Changes to a minibinder against an Imm10 family immunity protein

A loop glutamine stood out on the target, an Imm10 family immunity protein from Rhodobacterales: a loop, a strand and a helix of the 94-residue starting binder all converged on it. All structures and binding outcomes here were computational predictions, with no affinity measurements behind them.

Target sequence: MHPKKFKHASASKEADYEMVAFGEASDGSTDYLLLQLAYEFDDQDRVAGMDGIYLEINDQAHGAYKVVHRIDVFLNAVIVHFSPHQLELTDDLNPFGISFENVDCLSSDVCEMLAGMARRAGIDFENKPTEY

Starting binder sequence: LKIKEGSERILGPYPKKMRVLDDGKTLIEVIIDRAYELEDGRVLVKYKIIIRKLNDDGSIEVEEIEESVVIPKEDLKNFHDDVLDEVEEKIKKQ

Predicted complex (target, then binder):
């Protein structure tokens, strides 16, 4: 797997959910990966299968809930392990690797939100003190 | 309709949404493919509606509808829910 080089990473708290977004551009005009987790779930969320982390890669047609299994964070990279079939993607895109030339892009806020999302969703998370 | 020069796809991070109707057999999915800011400040939304119906014999019928609409920018945050409500009401009136 060859990580894609992205230039932007952000962590934000929106009205109804937390979001971590990574992209080649800051505005989503090119390749991106985003993760969202609602603060709370209601009965509709549970019945429709929206009661977990939402993953979207490059297009909302390539988005799915409850498909992320593990997140590995390195000093310069994030590796997302997911089930590609539900996103209508091929197996060769899993895991999805993201690297940063500027390690400062991968801020403590981003890493902390990823860890919190993983904990709330019950998925595996590792923060590794090395470069990928 | 004039897309704002230099406008990129709006990464307004509103996830796709789904709804299971009261019959327990109909699933509606709303997907935004693209959203662009126009020069007048409104948003052009290109989206899909996917309706999956589970029949009594176990087969699944799938209808896929592609649409475009221009809405005020402030309405984008509720877009998926608004479309789900509209589609559900149309199905109930059949």
């Amino acid at each position: 797997m060859h990580p894609k080089k992205f230039k932007h990473a952000s962590a934000s708290k929106e009205a109804d959910y937390e979001m971590v977004a990574f992209g080649e551009a800051s505005d989503g005009s090119t390749d991106y990966l985003l993760l969202q987790l609602a603060y709370e779930f209601d009965d509709q969320d549970r019945v429709a299968g929206m009661d977990g982390i939402y993953l979207e890669i490059n297009d909302q047609a390539h988005g799915a809930y409850k498909v992320v299994h593990r997140i590995d964070v390195f000093l310069n990279a994030v590796i997302v392990h997911f089930s590609p079939h539900q996103l209508e993607l091929t197996d060769d895109l899993n895991p999805f690797g993201i690297s940063f030339e500027n390690v400062d892009c991968l801020s403590s806020d981003v890493c902390e939100m990823l860890a919190g999302m993983a904990r709330r969703a019950g998925i595996d998370f590792e923060n590794k003190p090395t470069e990928y | 309709l004039k897309i704002k020069e230099g406008s990129e796809r709006i990464l307004g991070p509103y996830p796709k949404k789904m709804r299971v109707l009261d019959d327990g057999k109909t699933l509606i999915e709303v997907i935004i493919d693209r959203a662009y800011e126009l020069e007048d400040g409104r948003v052009l939304v290109k989206y899909k509606i996917i309706i999956r119906k589970l029949n009594d014999d176990g087969s699944i019928e799938v209808e896929e509808i592609e649409e475009s609409v221009v809405i005020p920018k402030e309405d984008l945050k509720n877009f998926h829910d608004d479309v789900l409500d509209e589609v559900e009401e149309k199905i109930k009136k059949q």

That glutamine, Gln60, formed hydrogen bonds with the binder's His80 and the backbone of its Tyr14 and Ile32. The binder's loop from Arg9 to Lys16 ran past the target's Asn58, Tyr17, Gln36 and Tyr54, and its first strand continued over Met50 to a target helix. Each round changed the best design so far and was compared with it.

In the first round, with Arg9Phe + Asp75Lys, predicted binding weakened sharply, and no reliable complex emerged. The binder's loop residue Arg9 had donated a hydrogen bond to the backbone of the target's Asn58, which a phenylalanine side chain cannot do. Asp75, in the binder's helix, had no stable target contact, but its charge reversal may also have contributed.

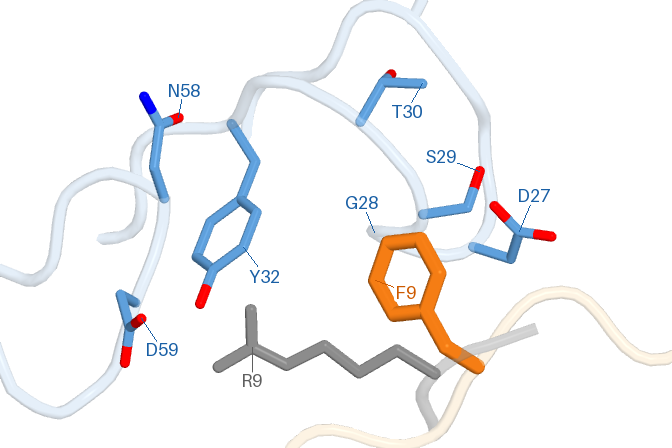
Arg9Phe overlaid on the earlier pose near target Asp27, Tyr32 and Asn58, with the old side chain gray, the new one orange and target residues blue. The close-ups each come from a single predicted structure, whose polar contacts are dashed; only those that persist from model to model count as bonds in the text.

The Ile31Tyr variant was predicted to perform far worse than the starting design. Ile31, on the binder's second strand, had rested against the target's Gln60. The variant could not be placed with confidence, suggesting that a long aromatic side chain fitted poorly beside this heavily used glutamine.

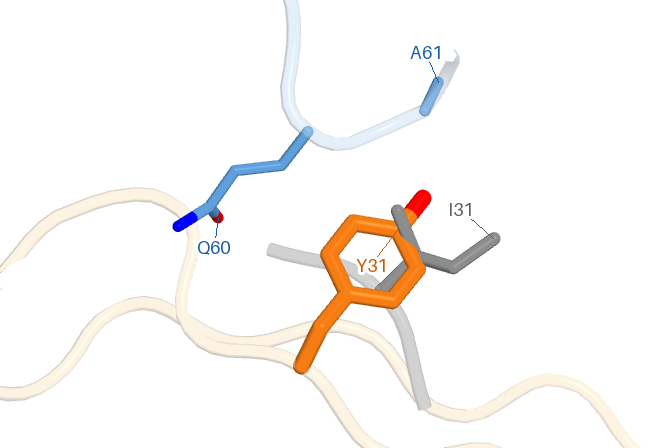
Ile31Tyr beside target Gln60 and Ala61.

Following Leu11Ile + Val20Phe, the binder was expected to bind much less tightly, and its position became uncertain. Leu11 had made no lasting target contact, whereas Val20, on the first strand, had sat against the target's helical Val47 and Ala48. Phenylalanine may have been too bulky there, although the two changes were not separated.

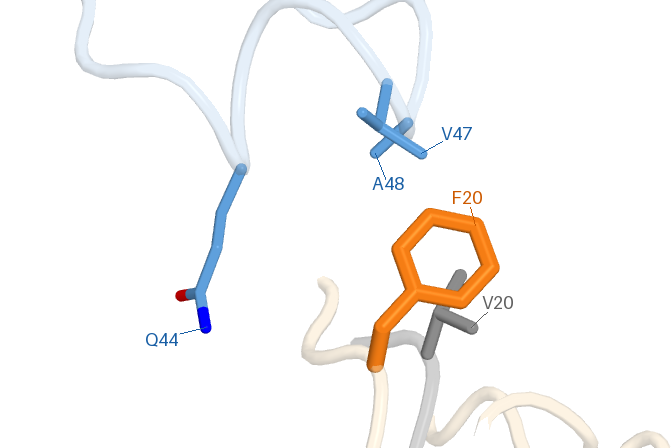
Val20Phe beside target Gln44, Val47 and Ala48.

The effect of Pro15Tyr + Arg34His was a large reduction in predicted binding. The binder's Pro15 had nestled among the target's Tyr17, Gln36 and Tyr54, where a tyrosine could plausibly cause crowding. Arg34, on the second strand, had only grazed the target's Asp59. No dependable model was obtained to show which change mattered.

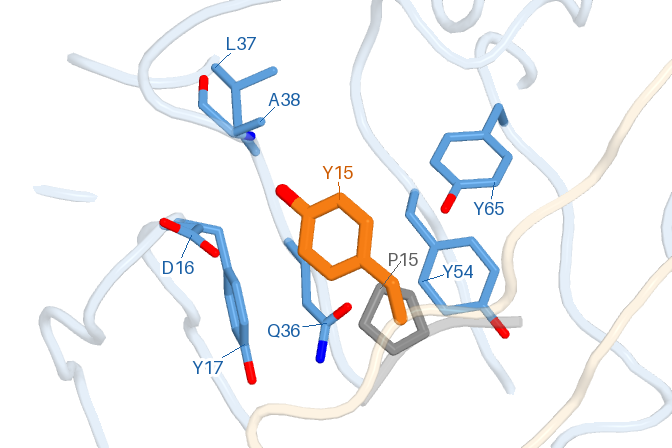
Pro15Tyr among target Tyr17, Gln36 and Tyr54.

With Arg34Met alone, modelled binding again fell steeply, leaving no well-defined complex. The marginal contact with the target's Asp59 did not explain so large a loss. Both replacements at position 34 removed a full positive charge, which may have attracted that aspartate or supported the binder's fold. Pro15Tyr therefore could not be assigned the previous loss.

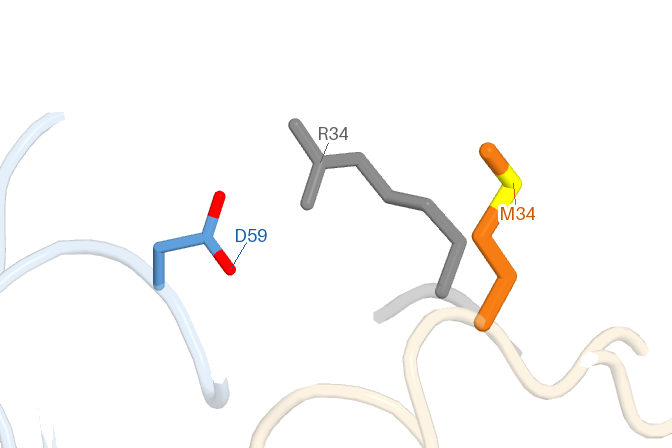
Arg34Met near target Asp59.

Against the target, the Lys48Arg variant performed worse in the prediction than the starting design. This third-strand position had no persistent target contact, and arginine just reached the target's Ala61. The binder shifted: Pro13 gained contact with the target's Leu34 but lost its backbone hydrogen bond to Tyr17, and His80 lost its bond to Gln60. Those losses probably outweighed the new packing.

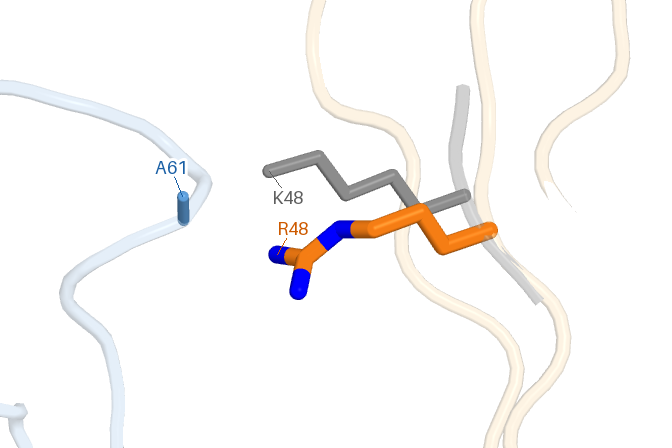
Lys48Arg near target Ala61.

After Glu8Tyr + Ile32Ser, the binder was predicted to hold the target far less tightly, with no trustworthy binding geometry. The binder's Glu8 had only brushed the target's Ser29. Ile32 had bonded to Gln60 through its backbone, which serine retains, but serine favors strands less and may have loosened that segment. Neither change was isolated.

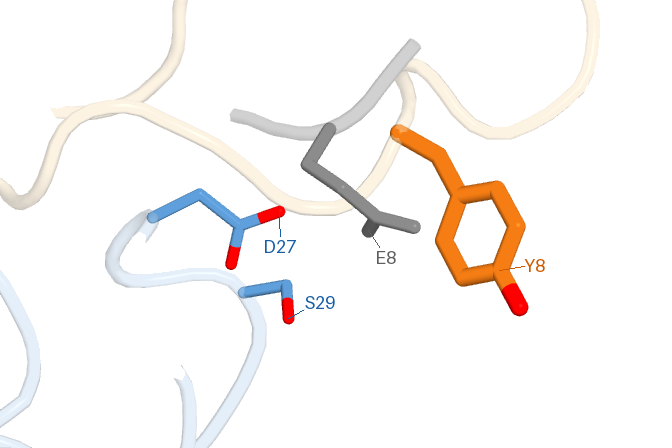
Glu8Tyr overlaid on the earlier pose near target Asp27 and Ser29.

Leu11Met improved predicted binding and was carried forward. Where leucine had made no stable contact, methionine packed against the target's Asp27, Gly28 and Tyr32, and the binder's Pro13 also reached the target's Glu14. The longer, unbranched side chain apparently let this loop position engage a surface that leucine had missed.

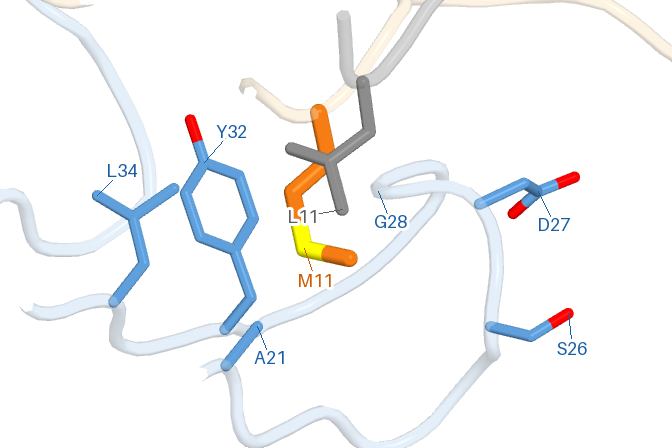
Leu11Met beside target Asp27, Gly28, Tyr32 and Leu34.

With Pro13Met + Lys17Trp, computed binding dropped far below that of the Leu11Met design. Methionine kept the backbone hydrogen bond to the target's Gln36 but lost proline's bond to Tyr17 and its packing on Glu14, Tyr17 and Met19. Tryptophan, at the start of the first strand, exchanged a faint contact with Met50 for packing on the target's Tyr54 and Tyr65. The binder's loop gained other contacts, but its Tyr14 lost the bond to Gln60 and its Lys16 left Tyr54, suggesting an unfavorable rearrangement.

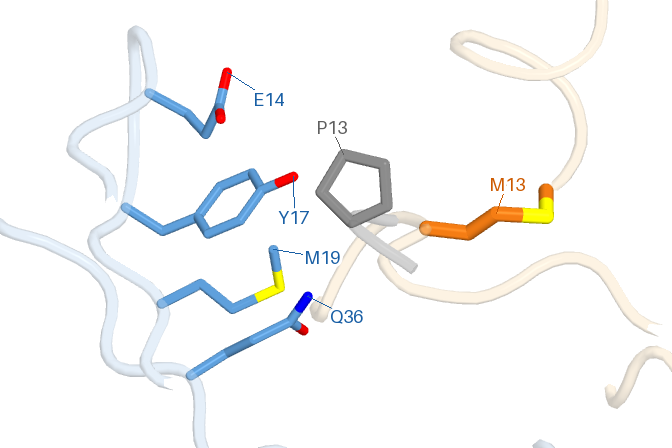
Pro13Met near target Glu14, Tyr17, Met19 and Gln36.

The Gly12Val + Pro15Ala variant was predicted to outperform the best design so far, and both loop changes were kept. Glycine had skimmed the target's Leu34, and valine skimmed Gln60 instead. Alanine retained only Tyr54 of proline's partners, while the binder's Pro13 lost Glu14. These contacts did not account for the gain; valine may have restrained the loop, or alanine relieved strain.

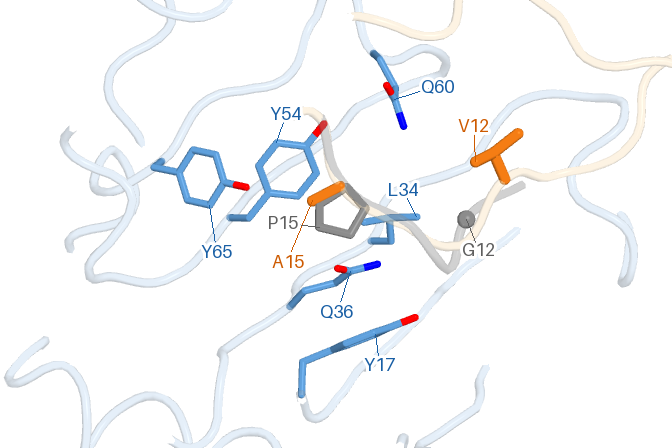
Gly12Val + Pro15Ala near target Tyr17, Gln36, Tyr54 and Gln60.

Following Ala15Pro + Ile32Phe, the binder was expected to bind about as tightly as before, and neither change was adopted. Proline recovered its packing on the target's Tyr17 and Gln36, and phenylalanine preserved the backbone bond to Gln60. The binder's Lys16 gained contact with Gln60, while Arg9 lost its bond to Asn58. Unless opposing effects cancelled, position 15 accepted either small residue and position 32 tolerated a larger hydrophobic one.

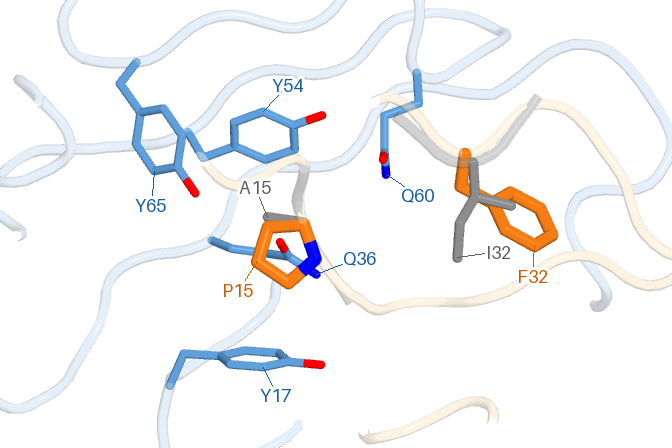
Ala15Pro + Ile32Phe near target Tyr17, Gln36, Tyr54 and Gln60.

Glu8Ser did essentially nothing to predicted binding and was not retained. The shorter side chain gave up a glancing contact with the target's Ser29, so neither that contact nor the negative charge seemed important at this end of the binder's loop.

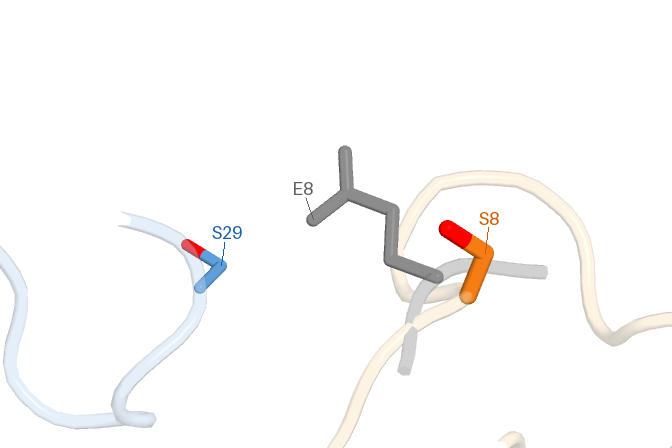
Glu8Ser near target Ser29.

With Arg9Lys + Ile32Asp, modelled binding deteriorated severely, and no credible complex was found. Lysine kept the charge but lacked the guanidinium group of Arg9, which had bonded to the target's Asn58 backbone. Aspartate, like serine earlier, put a poor strand former where the binder's backbone met Gln60. Either change could have been responsible.

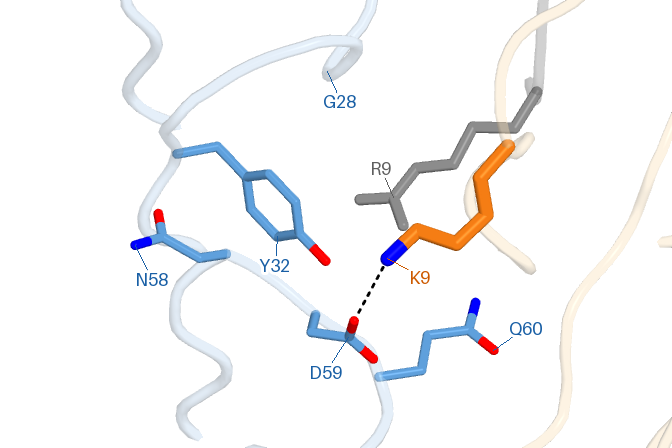
Arg9Lys near target Tyr32, Asn58 and Asp59.

The Ile10Arg + Tyr14Trp variant performed better in the prediction and became the best design so far. Ile10 had no regular target partner. Arginine formed a salt bridge with the target's Asp31, packed on Thr30 and donated hydrogen bonds to the backbone of Thr30 and Asn58, while Arg9 released Asn58. The binder's backbone at positions 10 and 11 bonded to that of Gly28, and Lys16 gained packing on Gly63. Tryptophan kept tyrosine's packing on Tyr17 and backbone bond to Gln60. Arginine's fit to this acidic, carbonyl-rich patch was the likelier source of the gain, although it was not tested alone.

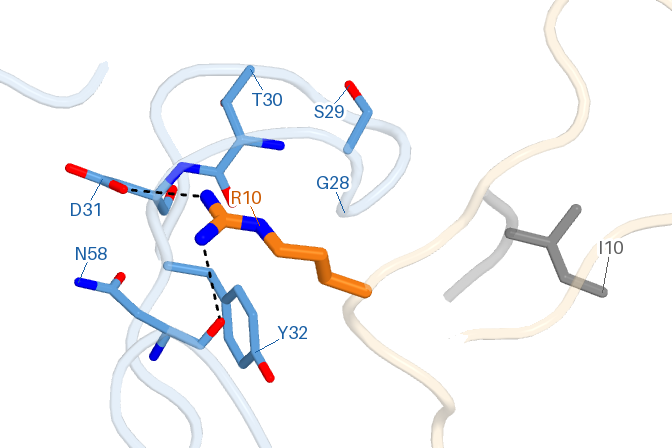
Ile10Arg near target Gly28, Thr30, Asp31 and Asn58, with the old binder overlaid on the new pose.

Following Pro13Phe, the binder was predicted to bind much less tightly. Phenylalanine maintained the backbone bonds to the target's Tyr17 and Gln36 and the packing on Met19, and only the contact between the binder's Lys16 and Gly63 disappeared. That hardly explained the loss. Together with the methionine variant, it suggested that proline's compact, rigid ring helped shape the loop.

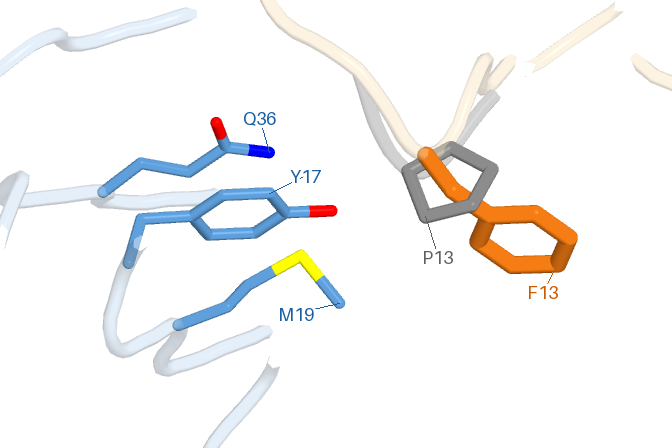
Pro13Phe beside target Tyr17, Met19 and Gln36.

Glu8Leu reduced predicted binding. Like glutamate, leucine made only fleeting contact with the target's Ser29, and the binder's Lys16 again lost Gly63. The contacts offered little explanation, but since serine had been tolerated, this largely exposed position may have preferred a polar side chain.

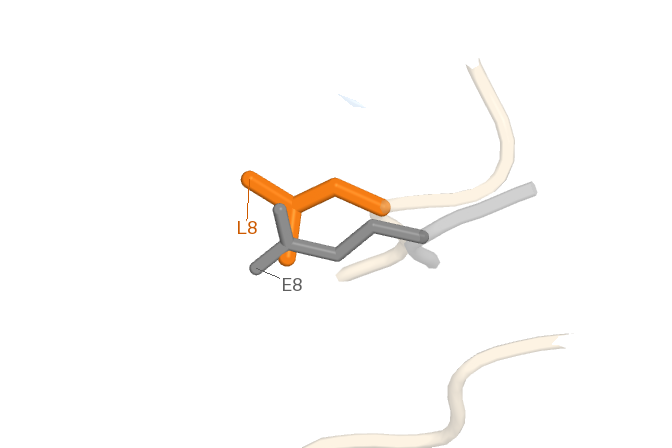
Glu8Leu, with no target residue close enough to be drawn.

With Lys16Asp, computed binding weakened drastically, and the binder had no settled placement. Lys16 had lain against the target's Tyr54, Gln60 and Gly63, bonding to the Gly63 backbone through its side chain and to Tyr65 through its own backbone. Short, negatively charged aspartate could presumably supply neither that reach nor the side-chain donor.

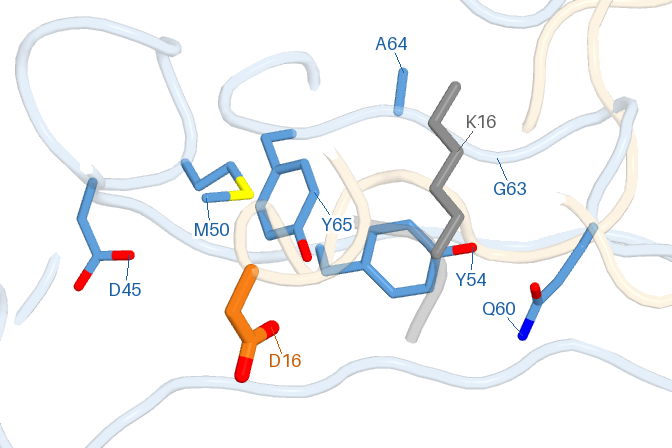
Lys16Asp overlaid on the earlier pose near target Tyr54, Gln60, Gly63 and Tyr65.

The Lys17Leu + Val20Met variant was predicted to perform far worse than the best design so far and yielded no convincing complex. The binder's Lys17 had packed on the target's Met50, while Val20 had contacted Val47 and Ala48 and bonded through its backbone to Gln44. As with phenylalanine, a larger residue at position 20 may have crowded the target helix, but the loss of lysine could also have mattered.

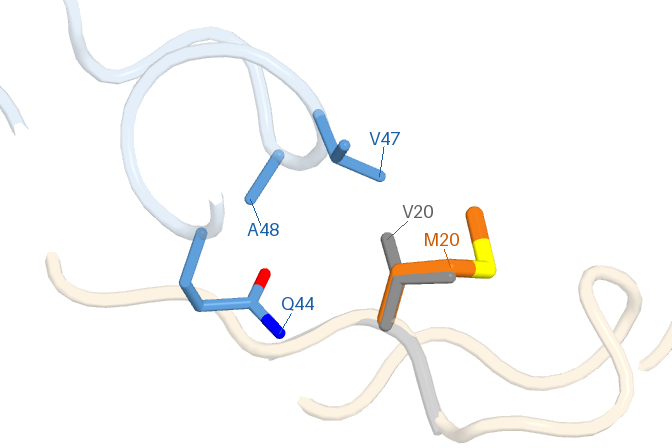
Val20Met overlaid on the earlier pose near target Gln44, Val47 and Ala48.

The best design overall carried Ile10Arg + Leu11Met + Gly12Val + Tyr14Trp + Pro15Ala, all in one loop. Its interface was modelled with confidence, and it was predicted to bind far better than the starting design.

Final binder sequence: LKIKEGSERRMVPWAKKMRVLDDGKTLIEVIIDRAYELEDGRVLVKYKIIIRKLNDDGSIEVEEIEESVVIPKEDLKNFHDDVLDEVEEKIKKQ

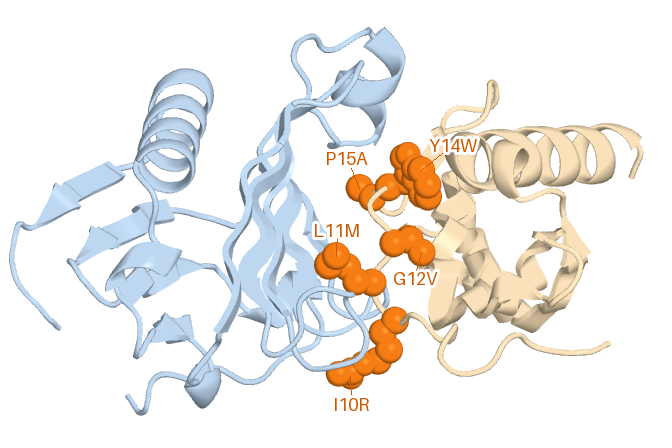
The final complex, with the target pale blue, the binder pale orange and side chains that differ from the start shown as orange spheres.

The predictions favored a binder whose loop carried most of the interface: arginine at position 10 for the target's Asp31 and nearby carbonyls, methionine at 11 against Gly28, Tyr32 and Leu34, proline at 13 over Met19, an aromatic residue at 14 against Tyr17, a small residue at 15 beside Tyr54, and lysine at 16 reaching Gly63. They also favored keeping Ile31, a hydrophobic residue at 32 and His80 around the target's Gln60, and the binder's Lys17 to Val20 along Met50 and the target helix. Single changes argued against phenylalanine at 13, aspartate at 16, tyrosine at 31 and methionine at 34, and less strongly against leucine at 8 and arginine at 48. Paired changes gave more tentative grounds to avoid replacing Arg9 or Lys17, adding bulk at 15 or 20, or placing a small polar residue at 32.